User: My target is an excisionase-family DNA binding domain-containing protein from Eubacteriales: MDCKEIREMYKLMFAEYPDIVTVKDLQTMLGISRHAAYDLLGEGEISCIRLGNAYKIPKINVINYVLKSPCGQTRVSA

My starting nanobody is: EVQLVESGGGVVQPGGSLRLSCAASGFTEPALGMYWYRQAAGIERELIASISLGGRAGYVDSVKGRFTISRDNSENTMYLQMNSLRAEDTGLYYCTALARKSLGPKSYSFQFYWGQGTLVTVSS

Folding the sequences together gives this model.
């Protein structure tokens, strides 16, 4: 299974999400806690734009974060 | 060990119905998402439906309105209700599941698992 096919699978599953998602959306998409979501954003694991107190998270960046695991990249927690 | 086992395939006449099941075992957490694929002989496999952990379903146009995906998170089982079946629906139907694994406090791995498939034949 290649990364192109995996991207198509995520696009179908997340089609109802907007192109820019919230932290709450990120939690639901990845099945993670609020604390874990903020940690991923703060560590730069998922690129986003902070506007005031809100995070603006491109949906494609969430998908690309997930794609790194199936495409052979190692995740390291520091 | 993670396993996906499909069942419910068979031979049916055009216009008929079948209900497929995909039982997932060996997962430490419910799958983040589950999917149905189908593959007819000599054709690339086709993604046809998805369902998220929250129960949100997605369908490709060729099955929309005829197929319904559902899941039971307590049993980690997914279903595909197929109605108004056509000859072009013939193929091997298999499920996939997206697992999220924690590697540490801030580290996750995402891995797909595949079943071996259940055969659906729509023939007069």
């Amino acid at each position: 299974m290649d990364c192109k096919e995996i991207r198509e699978m995520y696009k179908l599953m997340f089609a109802e999400y907007p192109d820019i998602v919230t932290v709450k959306d990120l939690q639901t998409m990845l099945g993670i806690s609020r604390h874990a979501a903020y940690d991923l954003l703060g560590e730069g694991e998922i690129s986003c734009i902070r506007l005031g107190n809100a995070y603006k998270i491109p949906k494609i960046n969430v998908i690309n974060y997930v794609l790194k695991s199936p495409c052979g990249q190692t995740r390291v927690s520091a | 060990e993670v396993q996906l086992v499909e069942s419910g395939g068979g031979v049916v006449q055009p216009g008929g119905s079948l209900r497929l099941s995909c039982a997932a075992s060996g997962f430490t957490e419910p799958a983040l998402g589950m999917y149905w694929y189908r593959q007819a002989a000599g054709i690339e496999r086709e993604l046809i439906a998805s369902i998220s952990l929250g129960g949100r379903a997605g369908y490709v146009d060729s099955v929309k309105g005829r197929f319904t995906i559902s899941r039971d998170n307590s049993e980690n089982t997914m279903y595909l209700q197929m109605n108004s079946l056509r000859a072009e629906d013939t193929g091997l139907y298999y499920c996939t599941a997206l697992a999220r694994k924690s590697l540490g406090p801030k580290s996750y791995s995402f891995q797909f698992y595949w079943g071996q498939g259940t055969l659906v034949t729509v023939s007069s």

How does it sit?

Model: Its CDR3 lies across target Leu30, Ile32, Tyr65 and Val66, while CDR1, CDR2 and framework residues meet the stretch around target Met9. Numbering runs sequentially along each chain, without an antibody scheme. All structures and binding effects here are computed, not measured.

User: Binder Ser107 grazes target Arg75 and Val76, and binder Ser109 grazes target Ser69. Does Ser107Thr with Ser109Thr weaken or strengthen binding?

Model: Neither; predicted binding is steady, and the start remains the incumbent. Thr107 has no lasting contact, while Thr109 hydrogen-bonds to target Ser69, apparently for little net gain.

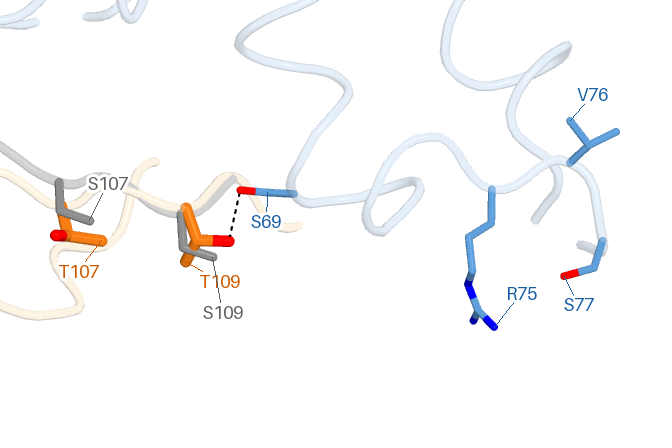
Ser107Thr and Ser109Thr near target Ser69, Arg75 and Val76, with old side chains gray, new ones orange and target residues blue. Each close-up shows one of several predicted models, with close polar atoms joined by dashes; only those that persist from model to model count as bonds in the text.

User: Binder Arg100 hydrogen-bonds to the backbone of target Leu30 and Gly31 and rests against Ile32. Would Arg100Gly disrupt binding?

Model: Yes, predicted binding suffers, so Arg100 stays. No reliable pose emerges, but glycine has no side chain to supply those bonds, which probably explains the loss.

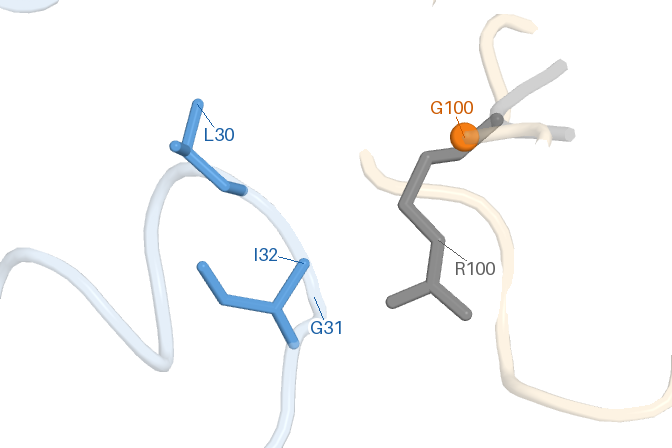
Arg100Gly with target Leu30, Gly31 and Ile32.

User: In CDR2, Arg56 leans on target Tyr17. Tell me if Arg56Gly compromises binding.

Model: It doesn't; it strengthens predicted binding, and this design becomes the incumbent. Gly56 only brushes target Glu16. Shedding a bulky side chain may let the loop settle more comfortably.

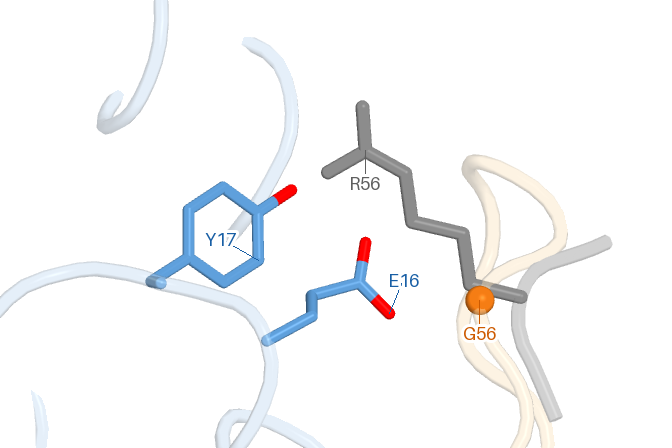
Arg56Gly with target Glu16 and Tyr17.

User: In CDR3, Lys106 touches target Asp39 and forms a salt bridge with Glu43. Would Lys106Ser hurt how the binder sticks?

Model: No, it's predicted to help, and it carries forward. Ser106 sits against target Ala36 and hydrogen-bonds to Asp39. A direct bond to that helical aspartate may be worth more than the flexible lysine's bridge.

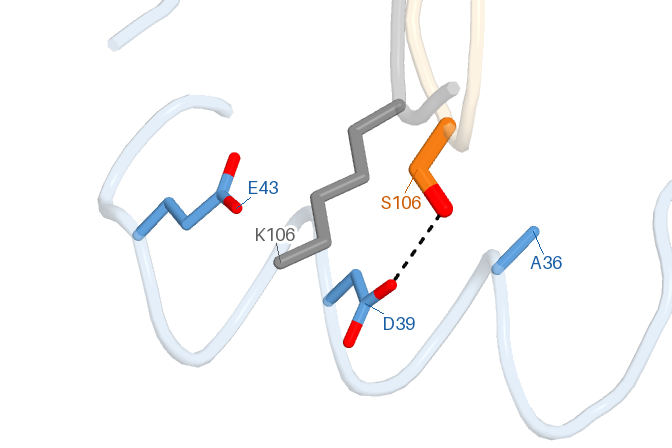
Lys106Ser with target Ala36, Asp39 and Glu43.

User: Binder Phe110 lies against target Tyr65, Val66 and Ser69, with a backbone hydrogen bond to that serine. Can Phe110Trp out-bind the incumbent?

Model: No, it's predicted to fall short. Trp110 keeps target Tyr65 and Val66 but loses Ser69, and binder Arg100 loses its grip. The larger ring probably displaces neighboring parts of CDR3.

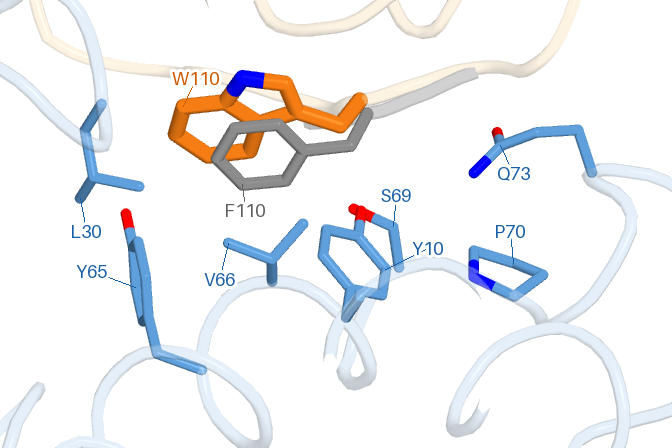
Phe110Trp with target Leu30, Tyr65, Val66 and Ser69.

User: In CDR2, Gly58 skims target Leu12. Does Gly58Tyr weaken or strengthen binding?

Model: Neither, as modelled, so the incumbent stands. Tyr58 presses against target Leu12, but binder Ser50 stops packing there and binder Leu47 leaves target Met9. The changes may cancel.

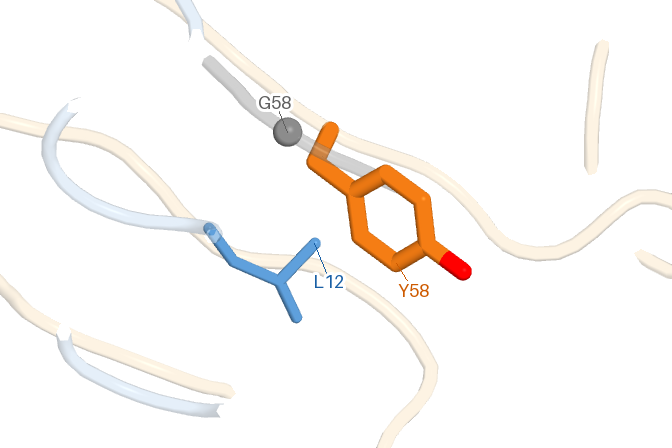
Gly58Tyr with target Leu12.

User: In CDR1, Leu32 touches target Leu30, while binder Ser106 meets target Ala36 and Asp39. Would Leu32Ile with Ser106Arg disrupt binding?

Model: No, the pair enhances predicted binding and gives the new incumbent. Ile32 reaches target Val66 as well as Leu30. Arg106 lies along target His35 and Ala36 and forms a salt bridge with Asp39. The pose shifts: binder Leu47 and Ser52 gain hydrogen bonds to target Glu8 and Glu16, while binder Tyr35 and Tyr37 lose theirs. Better hydrophobic packing and charge pairing could both contribute, so neither mutation gets sole credit.

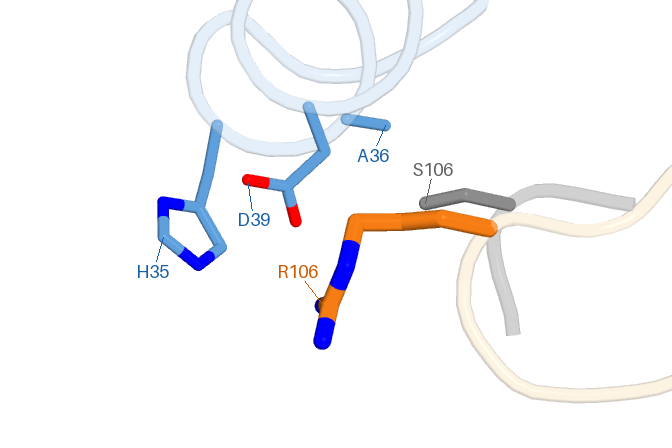
Ser106Arg with target His35, Ala36 and Asp39.

User: In CDR2, Gly54 grazes target Thr28, and binder Arg106 now pairs with target Asp39. Tell me if Gly54Gln with Arg106Ser compromises binding.

Model: Yes, predicted binding is badly compromised. Gln54 rests on target Thr28, and Ser106 trades the salt bridge for a hydrogen bond, losing target His35. The pose moves, separating binder Leu47 from target Glu8. The lost charge, a less flexible CDR2 or both could be responsible.

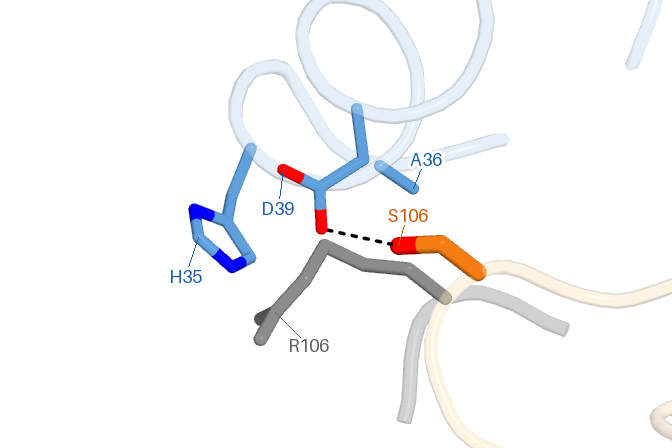
Arg106Ser with target His35, Ala36 and Asp39.

User: Binder Tyr59 brushes target Leu12, and binder Phe110 nestles among target Leu30, Tyr65 and Val66. Can Tyr59Asn with Phe110Leu out-bind the incumbent?

Model: No, it's predicted to fall far short. Asn59 still brushes target Leu12, but Leu110 only skims target Tyr10 and Val66 in a shifted pose. Lost aromatic packing is a plausible cause, though the two mutations aren't separated.

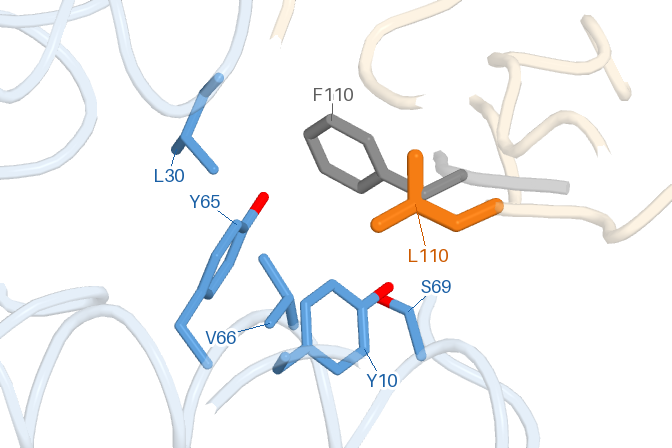
Phe110Leu with target Tyr10, Leu30, Tyr65 and Val66.

User: Binder Tyr108 covers target Ile32 and Leu40, with a backbone hydrogen bond to Lys68. Does Tyr108Phe weaken or strengthen binding?

Model: Neither; computed binding holds level, and tyrosine stays. Phe108 contacts target Ile32, Ala36 and Leu40 without the backbone bond. The hydroxyl seems dispensable on this hydrophobic patch.

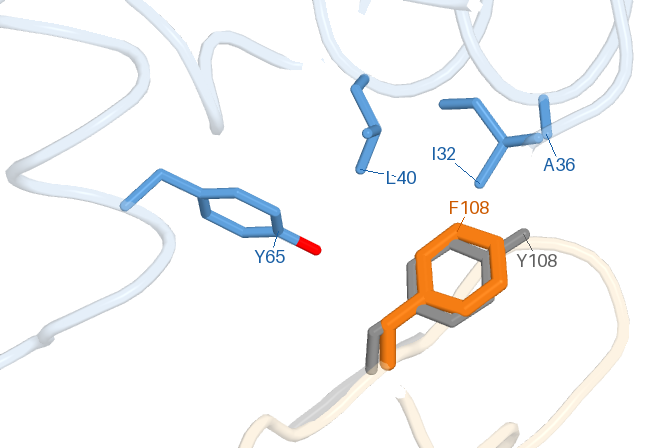
Tyr108Phe with target Ile32, Ala36 and Leu40.

User: In CDR3, Phe112 contacts target Met1, Met9 and Leu67. Would Phe112Asp disrupt binding?

Model: No, predicted binding looks undisturbed, and the incumbent stays. Asp112 keeps only target Met1, and binder Tyr37 loses target Met9. The contacts don't explain this tolerance.

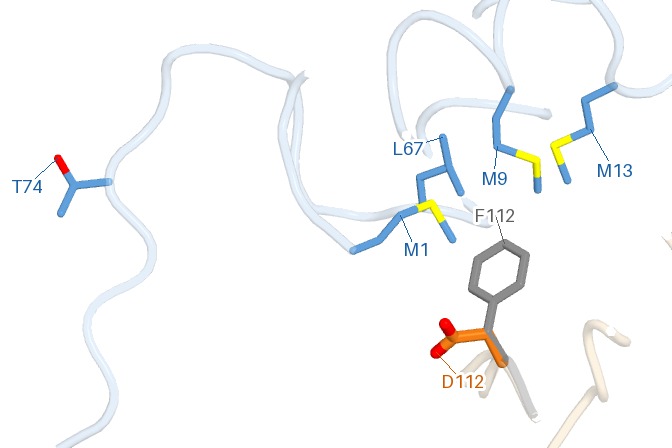
Phe112Asp with target Met1, Met9 and Leu67.

User: In CDR2, Ala57 scarcely reaches target Ala15. Tell me if Ala57Gly compromises binding.

Model: Yes, modelled binding is compromised. Gly57 has no stable contact, and the binder shifts, parting its Leu47 from target Glu8 and its Phe112 from target Leu67. Another glycine beside Gly56 may leave the loop too loose.

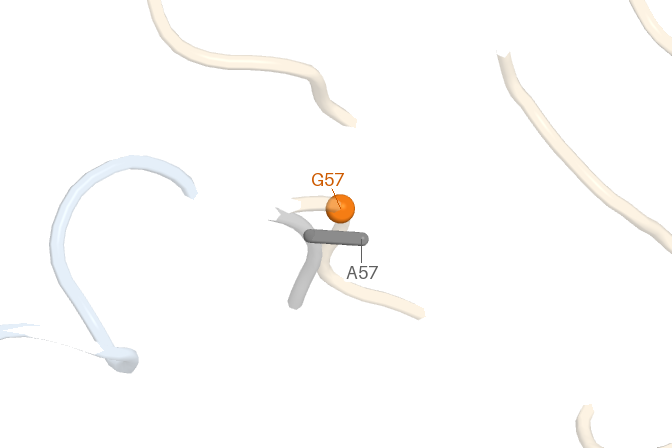
Ala57Gly, with no target residue close enough to draw.

User: Binder Tyr108 sits on target Ile32 and Leu40, and binder Gln111 hydrogen-bonds to target Ser77. Would Tyr108Met with Gln111Met hurt binding?

Model: Yes, it's predicted to hurt. Met108 keeps its partners and adds target Tyr65, but Met111 only grazes target Gln73 and Arg75. The pose shifts, and binder Arg100 loses its bonds to the target backbone. Those polar losses may outweigh the added packing, with either mutation possibly responsible.

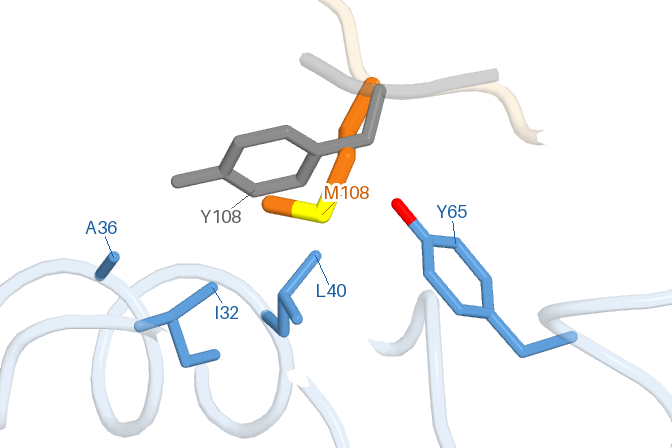
Tyr108Met with target Ile32, Leu40 and Tyr65.

User: Binder Phe110 meets target Leu30, Tyr65 and Val66, while binder Tyr113 has no regular partner. Can Phe110Tyr with Tyr113Phe out-bind the incumbent?

Model: No, it falls short in the prediction. Phe113 remains unengaged, while Tyr110 loses target Leu30, as does binder Arg100. An added hydroxyl may suit this nonpolar patch poorly, though an indirect effect of Phe113 is possible.

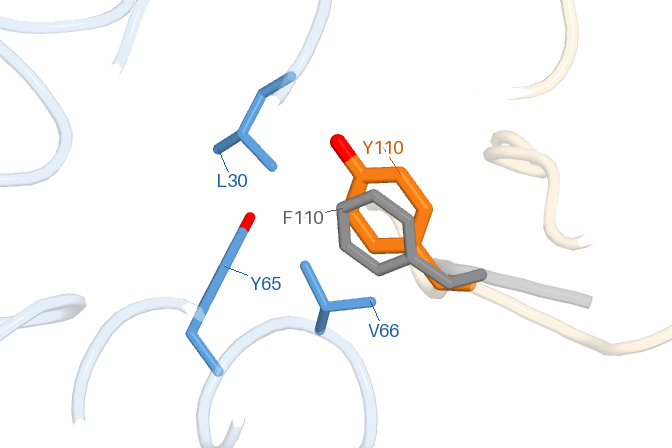
Phe110Tyr with target Leu30, Tyr65 and Val66.

User: In CDR1, Tyr35 touches target Met9, and binder Gly56 bonds through its backbone to target Glu16. Does Tyr35Leu with Gly56Arg weaken or strengthen binding?

Model: It sharply weakens predicted binding. Leu35 retains target Met9, and Arg56 bonds to the backbone of target Glu16 and leans on Tyr17. However, the pose shifts, and binder Tyr37 and Leu47 lose target Met9 and Glu8, respectively. This fits the earlier preference for glycine at 56, though losing the Tyr35 ring may also matter.

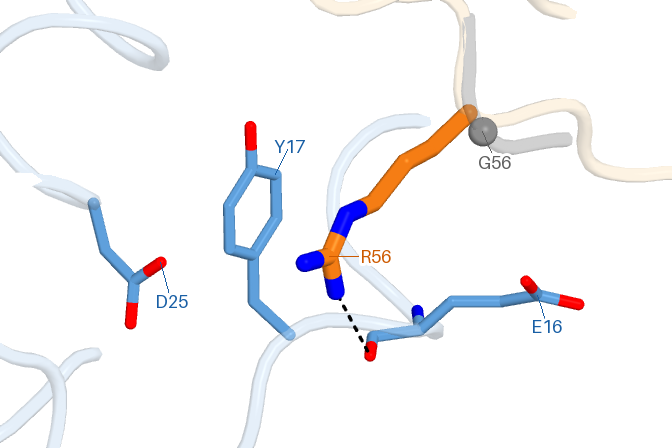
Gly56Arg with target Glu16, Tyr17 and Asp25.

User: In CDR2, Leu53 skims target Thr28 and Gly31, while binder Arg106 bridges to target Asp39. Would Leu53Gln with Arg106Ile disrupt binding?

Model: Yes, predicted binding is severely disrupted. Gln53 finds no consistent partner, and Ile106 lies against target Asp39 and Glu43. The shifted binder also loses its bonds to target Glu8 and Glu16. A nonpolar side chain beside two acids is probably unfavorable, although Gln53 may share the blame.

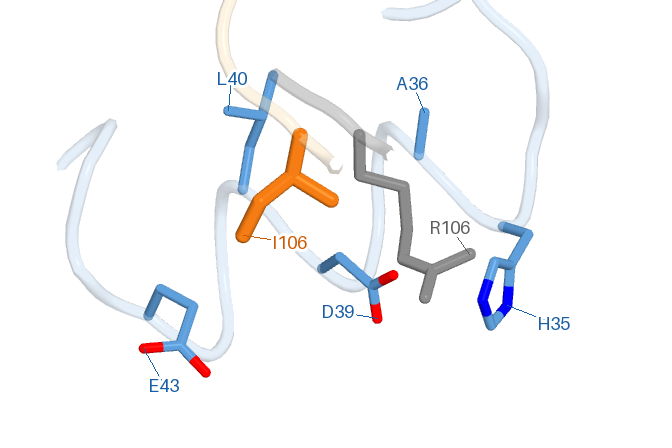
Arg106Ile with target His35, Ala36, Asp39 and Glu43.

User: Which design ranks highest, and what does this target want?

Model: The design carrying Leu32Ile, Arg56Gly and Lys106Arg ranks far above the start in predicted binding, with moderate confidence in its interface: EVQLVESGGGVVQPGGSLRLSCAASGFTEPAIGMYWYRQAAGIERELIASISLGGGAGYVDSVKGRFTISRDNSENTMYLQMNSLRAEDTGLYYCTALARKSLGPRSYSFQFYWGQGTLVTVSS

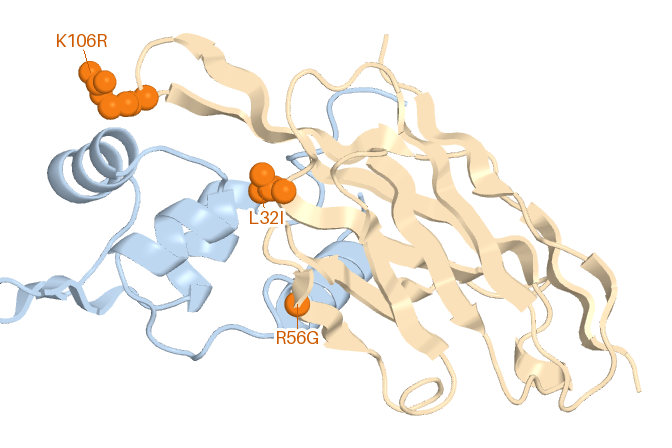
The final complex, with the target pale blue, the binder pale orange and side chains that differ from the start as orange spheres.

In CDR3, the predictions favor Arg100 bonding to the target backbone at Leu30 and Gly31, and Phe110 against target Leu30, Tyr65 and Val66. They favor a polar partner for target Asp39 at binder position 106, with arginine ranking best in combination with binder Ile32. Either tyrosine or phenylalanine serves at 108, and 112 tolerates even aspartate. In CDR2, they favor glycine at 56 beside alanine at 57.

They argue against glycine at 57 or 100, arginine at 56 and tryptophan at 110. Leucine or tyrosine at 110 and isoleucine at 106 also look best avoided, though that evidence comes only from paired mutations.